The target was an AraC family transcriptional regulator from Actinomycetes, or possibly one domain of it: MLTAIPVASRPDFSISAVTCRSDHTRWSAPEVRTDYRVVLVRRGRFHRKAAGAPAHIDTTLAYMGAPGEEESFAHPAGGDVCTSISVTPKLWRSLAGDTQAPAVQALYVDPSLDLAHRRLLAASGSGDVDYALSEELLALLATGVIVKSCG

The starting design was a 90-residue minibinder: SEDEEAGARLLQRLGQDIAFYEAHEEEARTFGLDPRLGDDIELLADMPIDELETILSHIQQVGPDDGDNIRAAAVLRPLLEEARRKRAAQ

The site ran from strands and loops of the target, bearing His56, Asp58, Thr60 and Tyr108, to a helical stretch bearing Pro111, Asp114, Leu115 and Arg118. The binder laid its first helix across this surface, with its second and third helices alongside. Every structure and binding effect here came from computation, not experiment. Each mutant was compared with the baseline, the best design up to that point.

The first mutant put glutamate in place of the binder's Asp3, methionine in place of Arg13, aspartate in place of Gln16 and asparagine in place of Asp39. Asp3 had grazed the target's His56, Gln16 had hydrogen-bonded to Tyr108, and Arg13 and Asp39 had formed salt bridges with Asp114 and Arg118. Once these swaps were made, predicted binding was looser. The pose shifted, Met13 touched only Tyr108, and Asp16 had no steady partner. Asn39 took over Arg13's hydrogen bonds to the target backbone, but that apparently could not repay the losses.

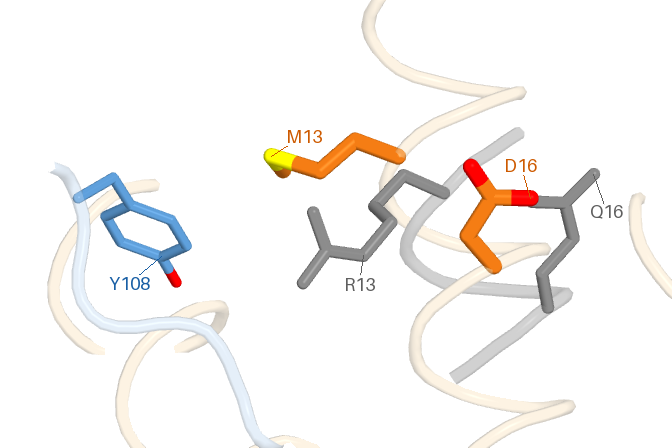
Methionine at 13 and aspartate at 16 near Tyr108, with old side chains gray, new ones orange and target residues blue. Throughout, dashed lines are the polar contacts of just the one model drawn; a bond that most other predictions lack is treated as absent in the text.

Serine was then tried in place of Phe31, which lay against the target's Leu115, Arg118, Arg119 and Ala122. In summary, the swap was a predicted setback. Ser31 only brushed Leu115 and Arg118, probably being too small and polar to cover this patch.

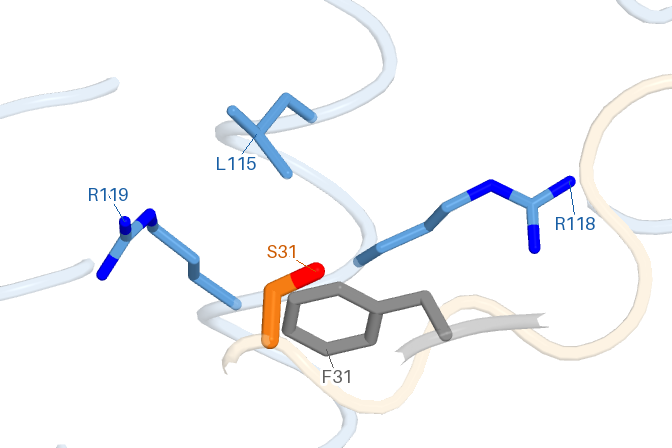
Serine in place of Phe31, near the target's Leu115, Arg118 and Arg119.

Methionine went in place of Gln16, which hydrogen-bonded to the target's Tyr108 and rested on Pro111. In a word, the prediction was worse. Met16 lay against both residues and Asp110, but the hydrogen bond was gone, suggesting that nonpolar contact could not replace the amide.

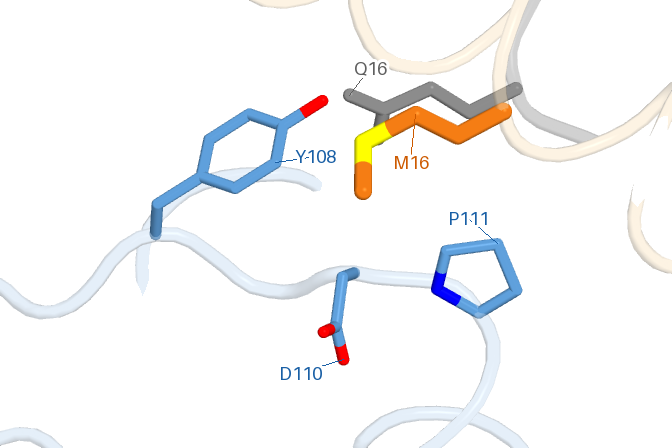
Methionine in place of Gln16, beside the target's Tyr108, Asp110 and Pro111.

Another mutant had leucine in place of Phe31, isoleucine in place of Leu33, lysine in place of Glu51 and glutamate in place of Thr54. Phe31 had covered the target's Leu115 patch, Leu33 had touched Leu115 and Arg118, and the other two, in the fourth helix, had no steady partners. Introducing these swaps increased predicted affinity, and all four entered the baseline. Leu31 made only light contact and Ile33 kept Arg118, while the binder's unchanged Tyr21 gained hydrogen bonds to Asp114 and the Leu115 backbone. A resettled interface may explain the gain, though no single swap could be credited.

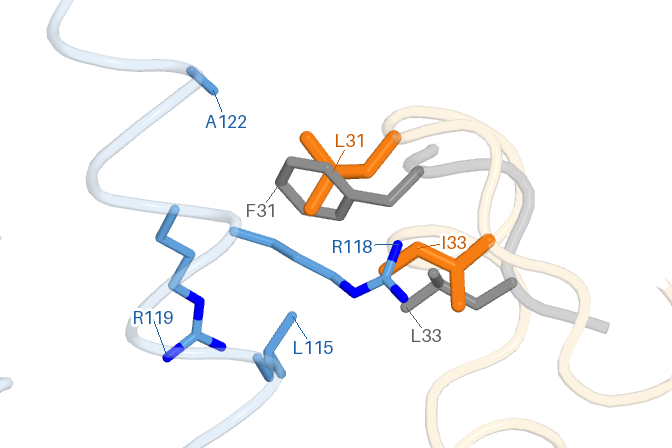
Leucine at 31 and isoleucine at 33, near the target's Leu115, Arg118, Arg119 and Ala122.

Next came methionine in place of Glu2, phenylalanine in place of Arg13, tryptophan in place of Phe20 and methionine in place of Ile33. The old residues had met the target's His56, Asp114, Pro111 and Arg118, respectively. With these swaps, the binder was expected to bind far more loosely, and no reliable pose emerged. Losing Arg13's salt bridge and hydrogen bonds was one plausible cause.

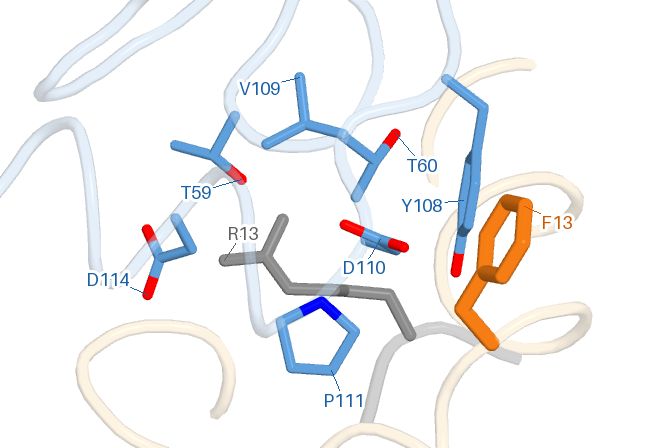
Phenylalanine in place of Arg13, overlaid on the baseline pose near the target's Thr59, Tyr108 and Asp114.

One mutant combined histidine in place of Ala6, glutamate in place of both Tyr21 and Ile33, and serine in place of Asp40. These positions had contacted the target's His56, Asp114, Arg118 and Thr59, in that order. The predicted result was a large setback, with no trustworthy pose. Glu21 might have been repelled by Asp114, but the other swaps clouded the cause.

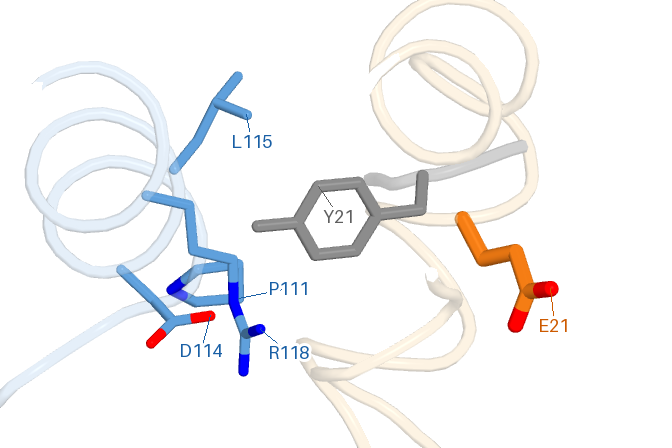
Glutamate in place of Tyr21, with the target's Pro111, Asp114, Leu115 and Arg118.

Arginine was tried alone in place of Tyr21, which hydrogen-bonded to the target's Asp114 and Leu115 backbone and leaned on Leu115. Put briefly, the prediction was far worse. Arg21 found no steady partner, even with an acid nearby. The site seemed to prefer a ring with a hydroxyl to a charge of either sign.

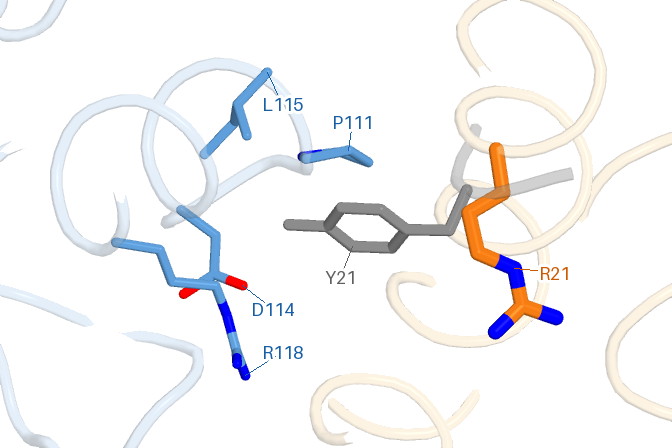
Arginine in place of Tyr21, near the target's Asp114, Leu115 and Arg118.

Phenylalanine went in place of the binder's His58, a fourth-helix residue with no steady target contact. Introducing it left predicted affinity about unchanged, and the baseline stood. Phe58 likewise stayed clear of the target, which probably explained the indifference.

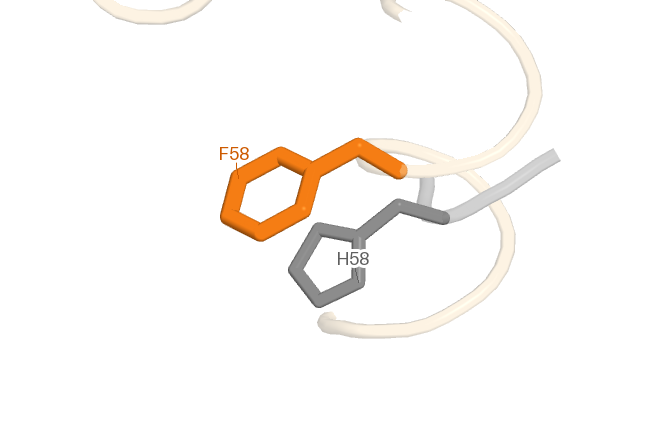
Phenylalanine in place of the binder's His58, with no target residue close enough to draw.

A further mutant placed alanine at Glu5 and Leu44, glutamate in place of Gln16 and isoleucine in place of Glu27. The first two had no steady partners, whereas Gln16 bonded to the target's Tyr108 and Glu27 paired with Arg119. Once these were in, modelled binding was far looser, with no dependable pose. The lost charge pair may have mattered, as may any support Leu44 gave the binder's fold.

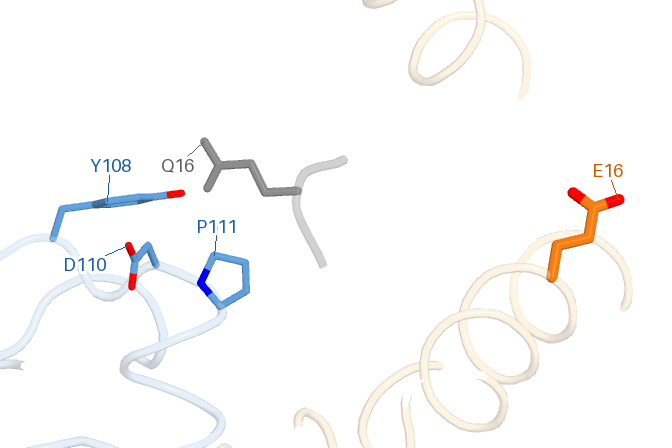
Glutamate in place of Gln16, overlaid on the baseline pose near the target's Tyr108, Asp110 and Pro111.

Glutamine was put in place of Glu2, which touched the target's His56 and hydrogen-bonded to its backbone. The swap amounted to a neutral change in predicted binding and was not kept. Gln2 still touched His56 without the hydrogen bond, so neither that bond nor the charge seemed essential.

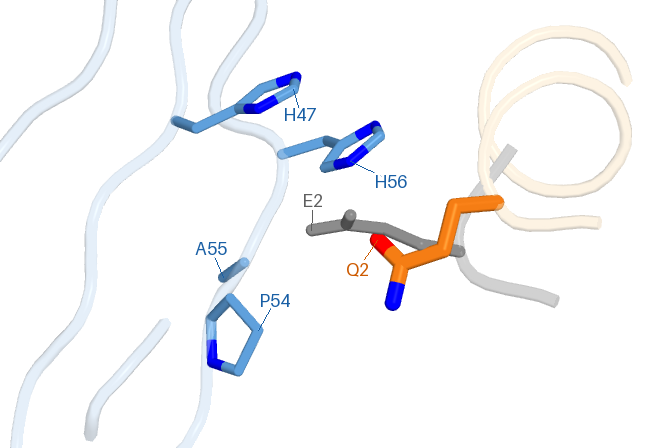
Glutamine in place of Glu2, near the target's His47, Pro54 and His56.

Phenylalanine then went in place of His24, a loop residue resting on the target's Leu115. The short verdict on predicted binding was far worse. No credible pose remained, so contacts could not explain it. Perhaps the loop needed histidine's smaller, polar ring.

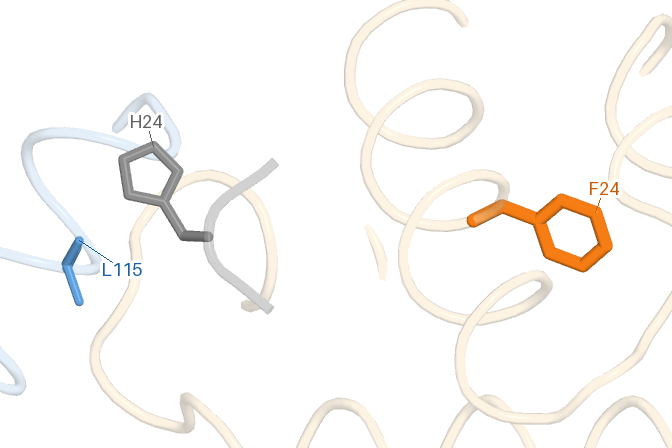
Phenylalanine in place of His24, overlaid on the baseline pose beside the target's Leu115.

The next mutant had alanine in place of Glu2 and Gln16, aspartate in place of Leu10 and asparagine in place of Asp39. These had touched the target's His56, Tyr108, Thr60 and Arg43, respectively. Introducing them sharply decreased predicted affinity and left no reliable pose. Shortening two polar side chains while charging a nonpolar contact may have undermined the first helix's hold.

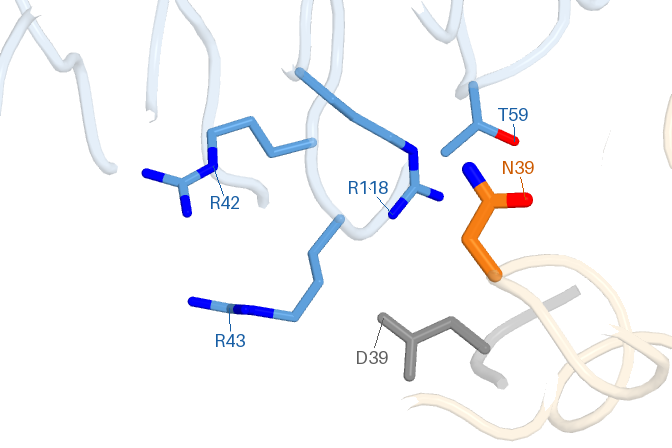
Asparagine in place of Asp39, overlaid on the baseline pose near the target's Arg43, Thr59 and Arg118.

Methionine in place of Gln12, glutamate in place of Arg13, tyrosine in place of Phe20 and arginine in place of Glu27 came together. Gln12 had grazed the target's Tyr108, Phe20 had covered Pro111 and Leu115, and Arg13 and Glu27 had paired with Asp114 and Arg119. So altered, the binder was predicted to bind more loosely. It took a different pose, where only Tyr20 among the four held contact, on the target's Arg43 and Val81. Reversing two charges likely disfavored the original arrangement.

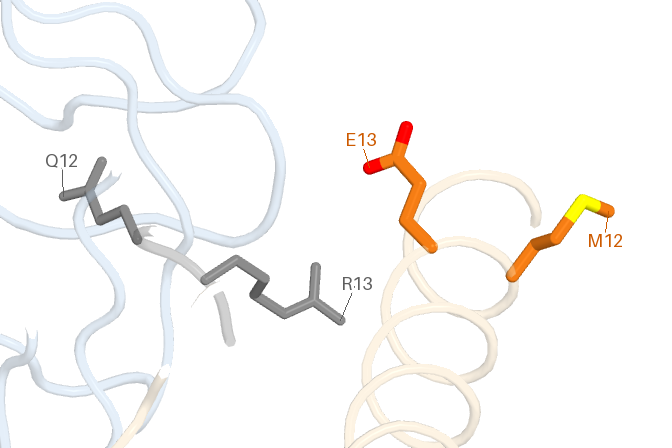
Glutamate at 13 and methionine at 12, with the old binder overlaid on the new pose and no target residue close enough to draw.

Another set put leucine in place of Arg9, valine in place of Asp17 and Ile33, and tryptophan in place of Asp39. Arg9 had bonded to the target's His56, Asp58 and Thr60, Asp17 had sat near the like-charged Asp114, and Ile33 and Asp39 had touched Arg118 and Arg43. Overall this was a large predicted setback, without a dependable pose. Any relief of repulsion at 17 was perhaps outweighed by losing Arg9's network.

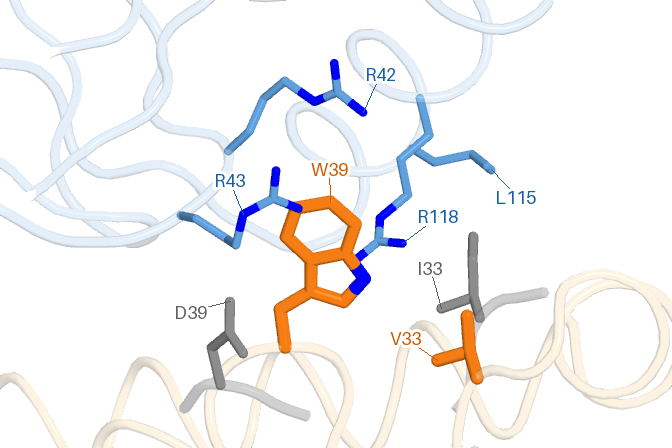
Tryptophan at 39 and valine at 33, overlaid on the baseline pose near the target's Arg43, Leu115 and Arg118.

Tyrosine in place of Arg9 was combined with arginine in place of Gln12 and leucine in place of Phe20 and Glu27. The old residues had met the target's Asp58, Tyr108, Pro111 and Arg119, respectively. Summed up, the prediction was far worse, and the pose could not be trusted. Removing salt bridges at both ends of the interface was a plausible reason.

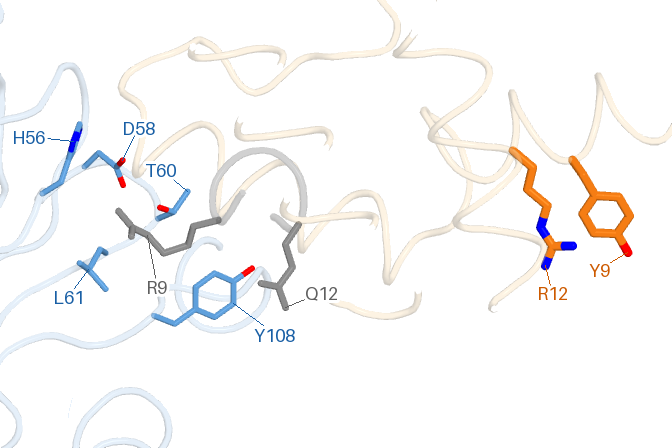
Tyrosine at 9 and arginine at 12, overlaid on the baseline pose near the target's Asp58, Thr60 and Tyr108.

Tyrosine went in place of the binder's Leu43, a third-helix residue with no steady target contact. Introducing it increased predicted affinity, and it joined the baseline. Tyr43 lay against the target's Arg45, and the binder's Asp40 gained a salt bridge to the same residue. Aromatic rings pair well with arginine, and this one may have steadied Arg45 for Asp40.

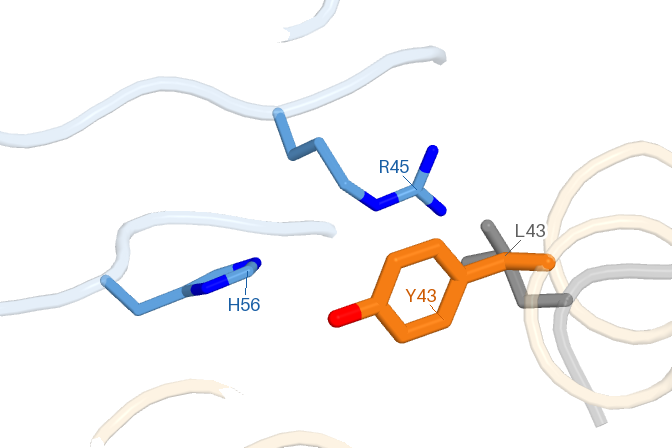
Tyrosine in place of the binder's Leu43, near the target's Arg45 and His56.

Lysine was tried in place of Leu31, which brushed the target's Leu115, Arg119 and Ala122. With this swap, expected binding became far looser. Lys31 held no steady contact, and the binder's Asp40 lost its bonds to Arg45 and Thr59. A positive charge probably suited a nonpolar patch flanked by arginines poorly.

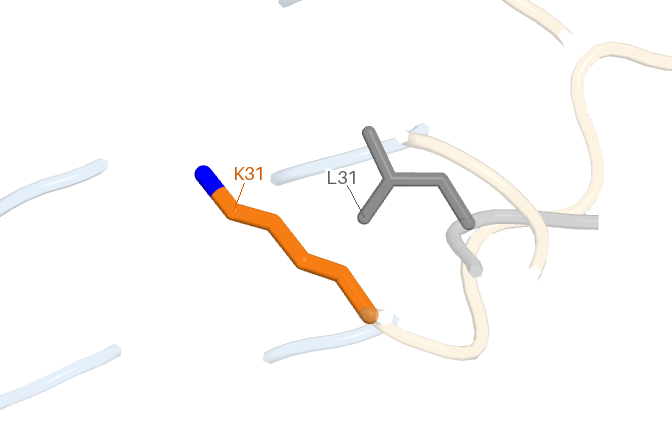
Lysine in place of Leu31, with the old binder overlaid on the new pose and no target residue close enough to draw.

A further mutant had glutamate in place of Gln16, asparagine in place of Asp17, arginine in place of Asp39 and leucine in place of Tyr43. The old residues had lain by the target's Tyr108, Asp114, Arg43 and Arg45, respectively. The combination was a large predicted setback. Glu16 kept the Tyr108 hydrogen bond, Asn17 touched Pro111, Arg39 bonded to the Thr59 and Val109 backbone, and Leu43 met Asp58. However, the binder's Glu2, Ala6 and Leu10 lost contacts, so a loosened first helix may have compounded the removal of Tyr43.

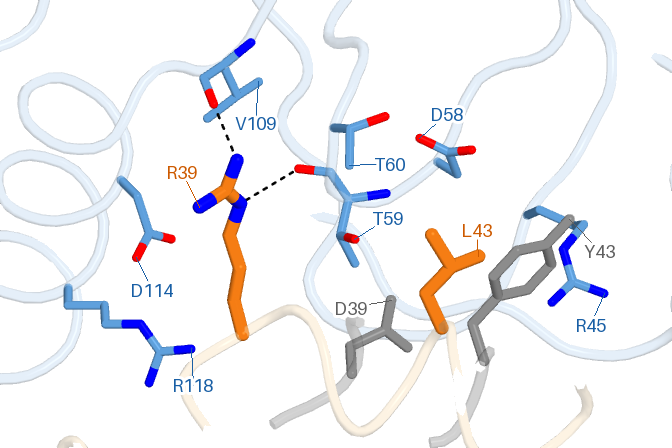
Arginine at 39 and leucine at 43, near the target's Arg45, Asp58, Thr59 and Val109.

The best design therefore carried Leu31, Ile33, Tyr43, Lys51 and Glu54. It was predicted to bind far better than the start, with a confidently modelled interface: SEDEEAGARLLQRLGQDIAFYEAHEEEARTLGIDPRLGDDIEYLADMPIDKLEEILSHIQQVGPDDGDNIRAAAVLRPLLEEARRKRAAQ

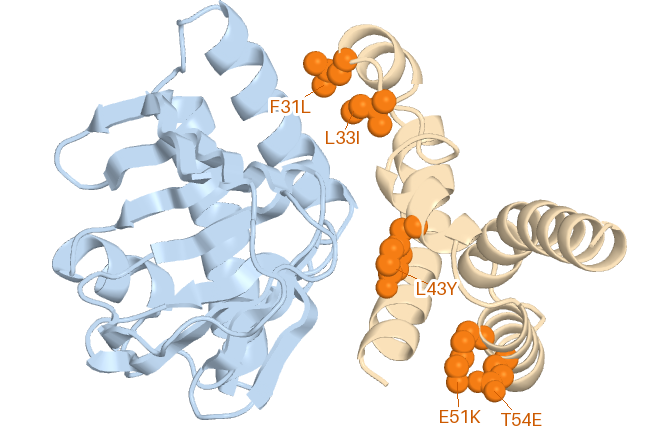
The final complex, with the target pale blue, the binder pale orange and side chains that differ from the start as orange spheres.

The predictions favored a first helix with Arg9 reaching the target's Asp58 and Thr60, Arg13 reaching Asp114 and the nearby backbone, and Gln16 bonding to Tyr108. The arginines were only ever replaced alongside other swaps, so their importance remained an inference. Around the target's Leu115, the models preferred the binder's Phe20, Tyr21 and His24, with a nonpolar side chain at 31 and Glu27 facing Arg119, though the evidence at 20 and 27 also came from combined swaps. On the third helix, they favored tyrosine at 43 and aspartate at 40 against the target's Arg45. They disfavored charge at 21, serine or lysine at 31, methionine at 16, phenylalanine at 24, and combinations that removed or reversed the charge pairs.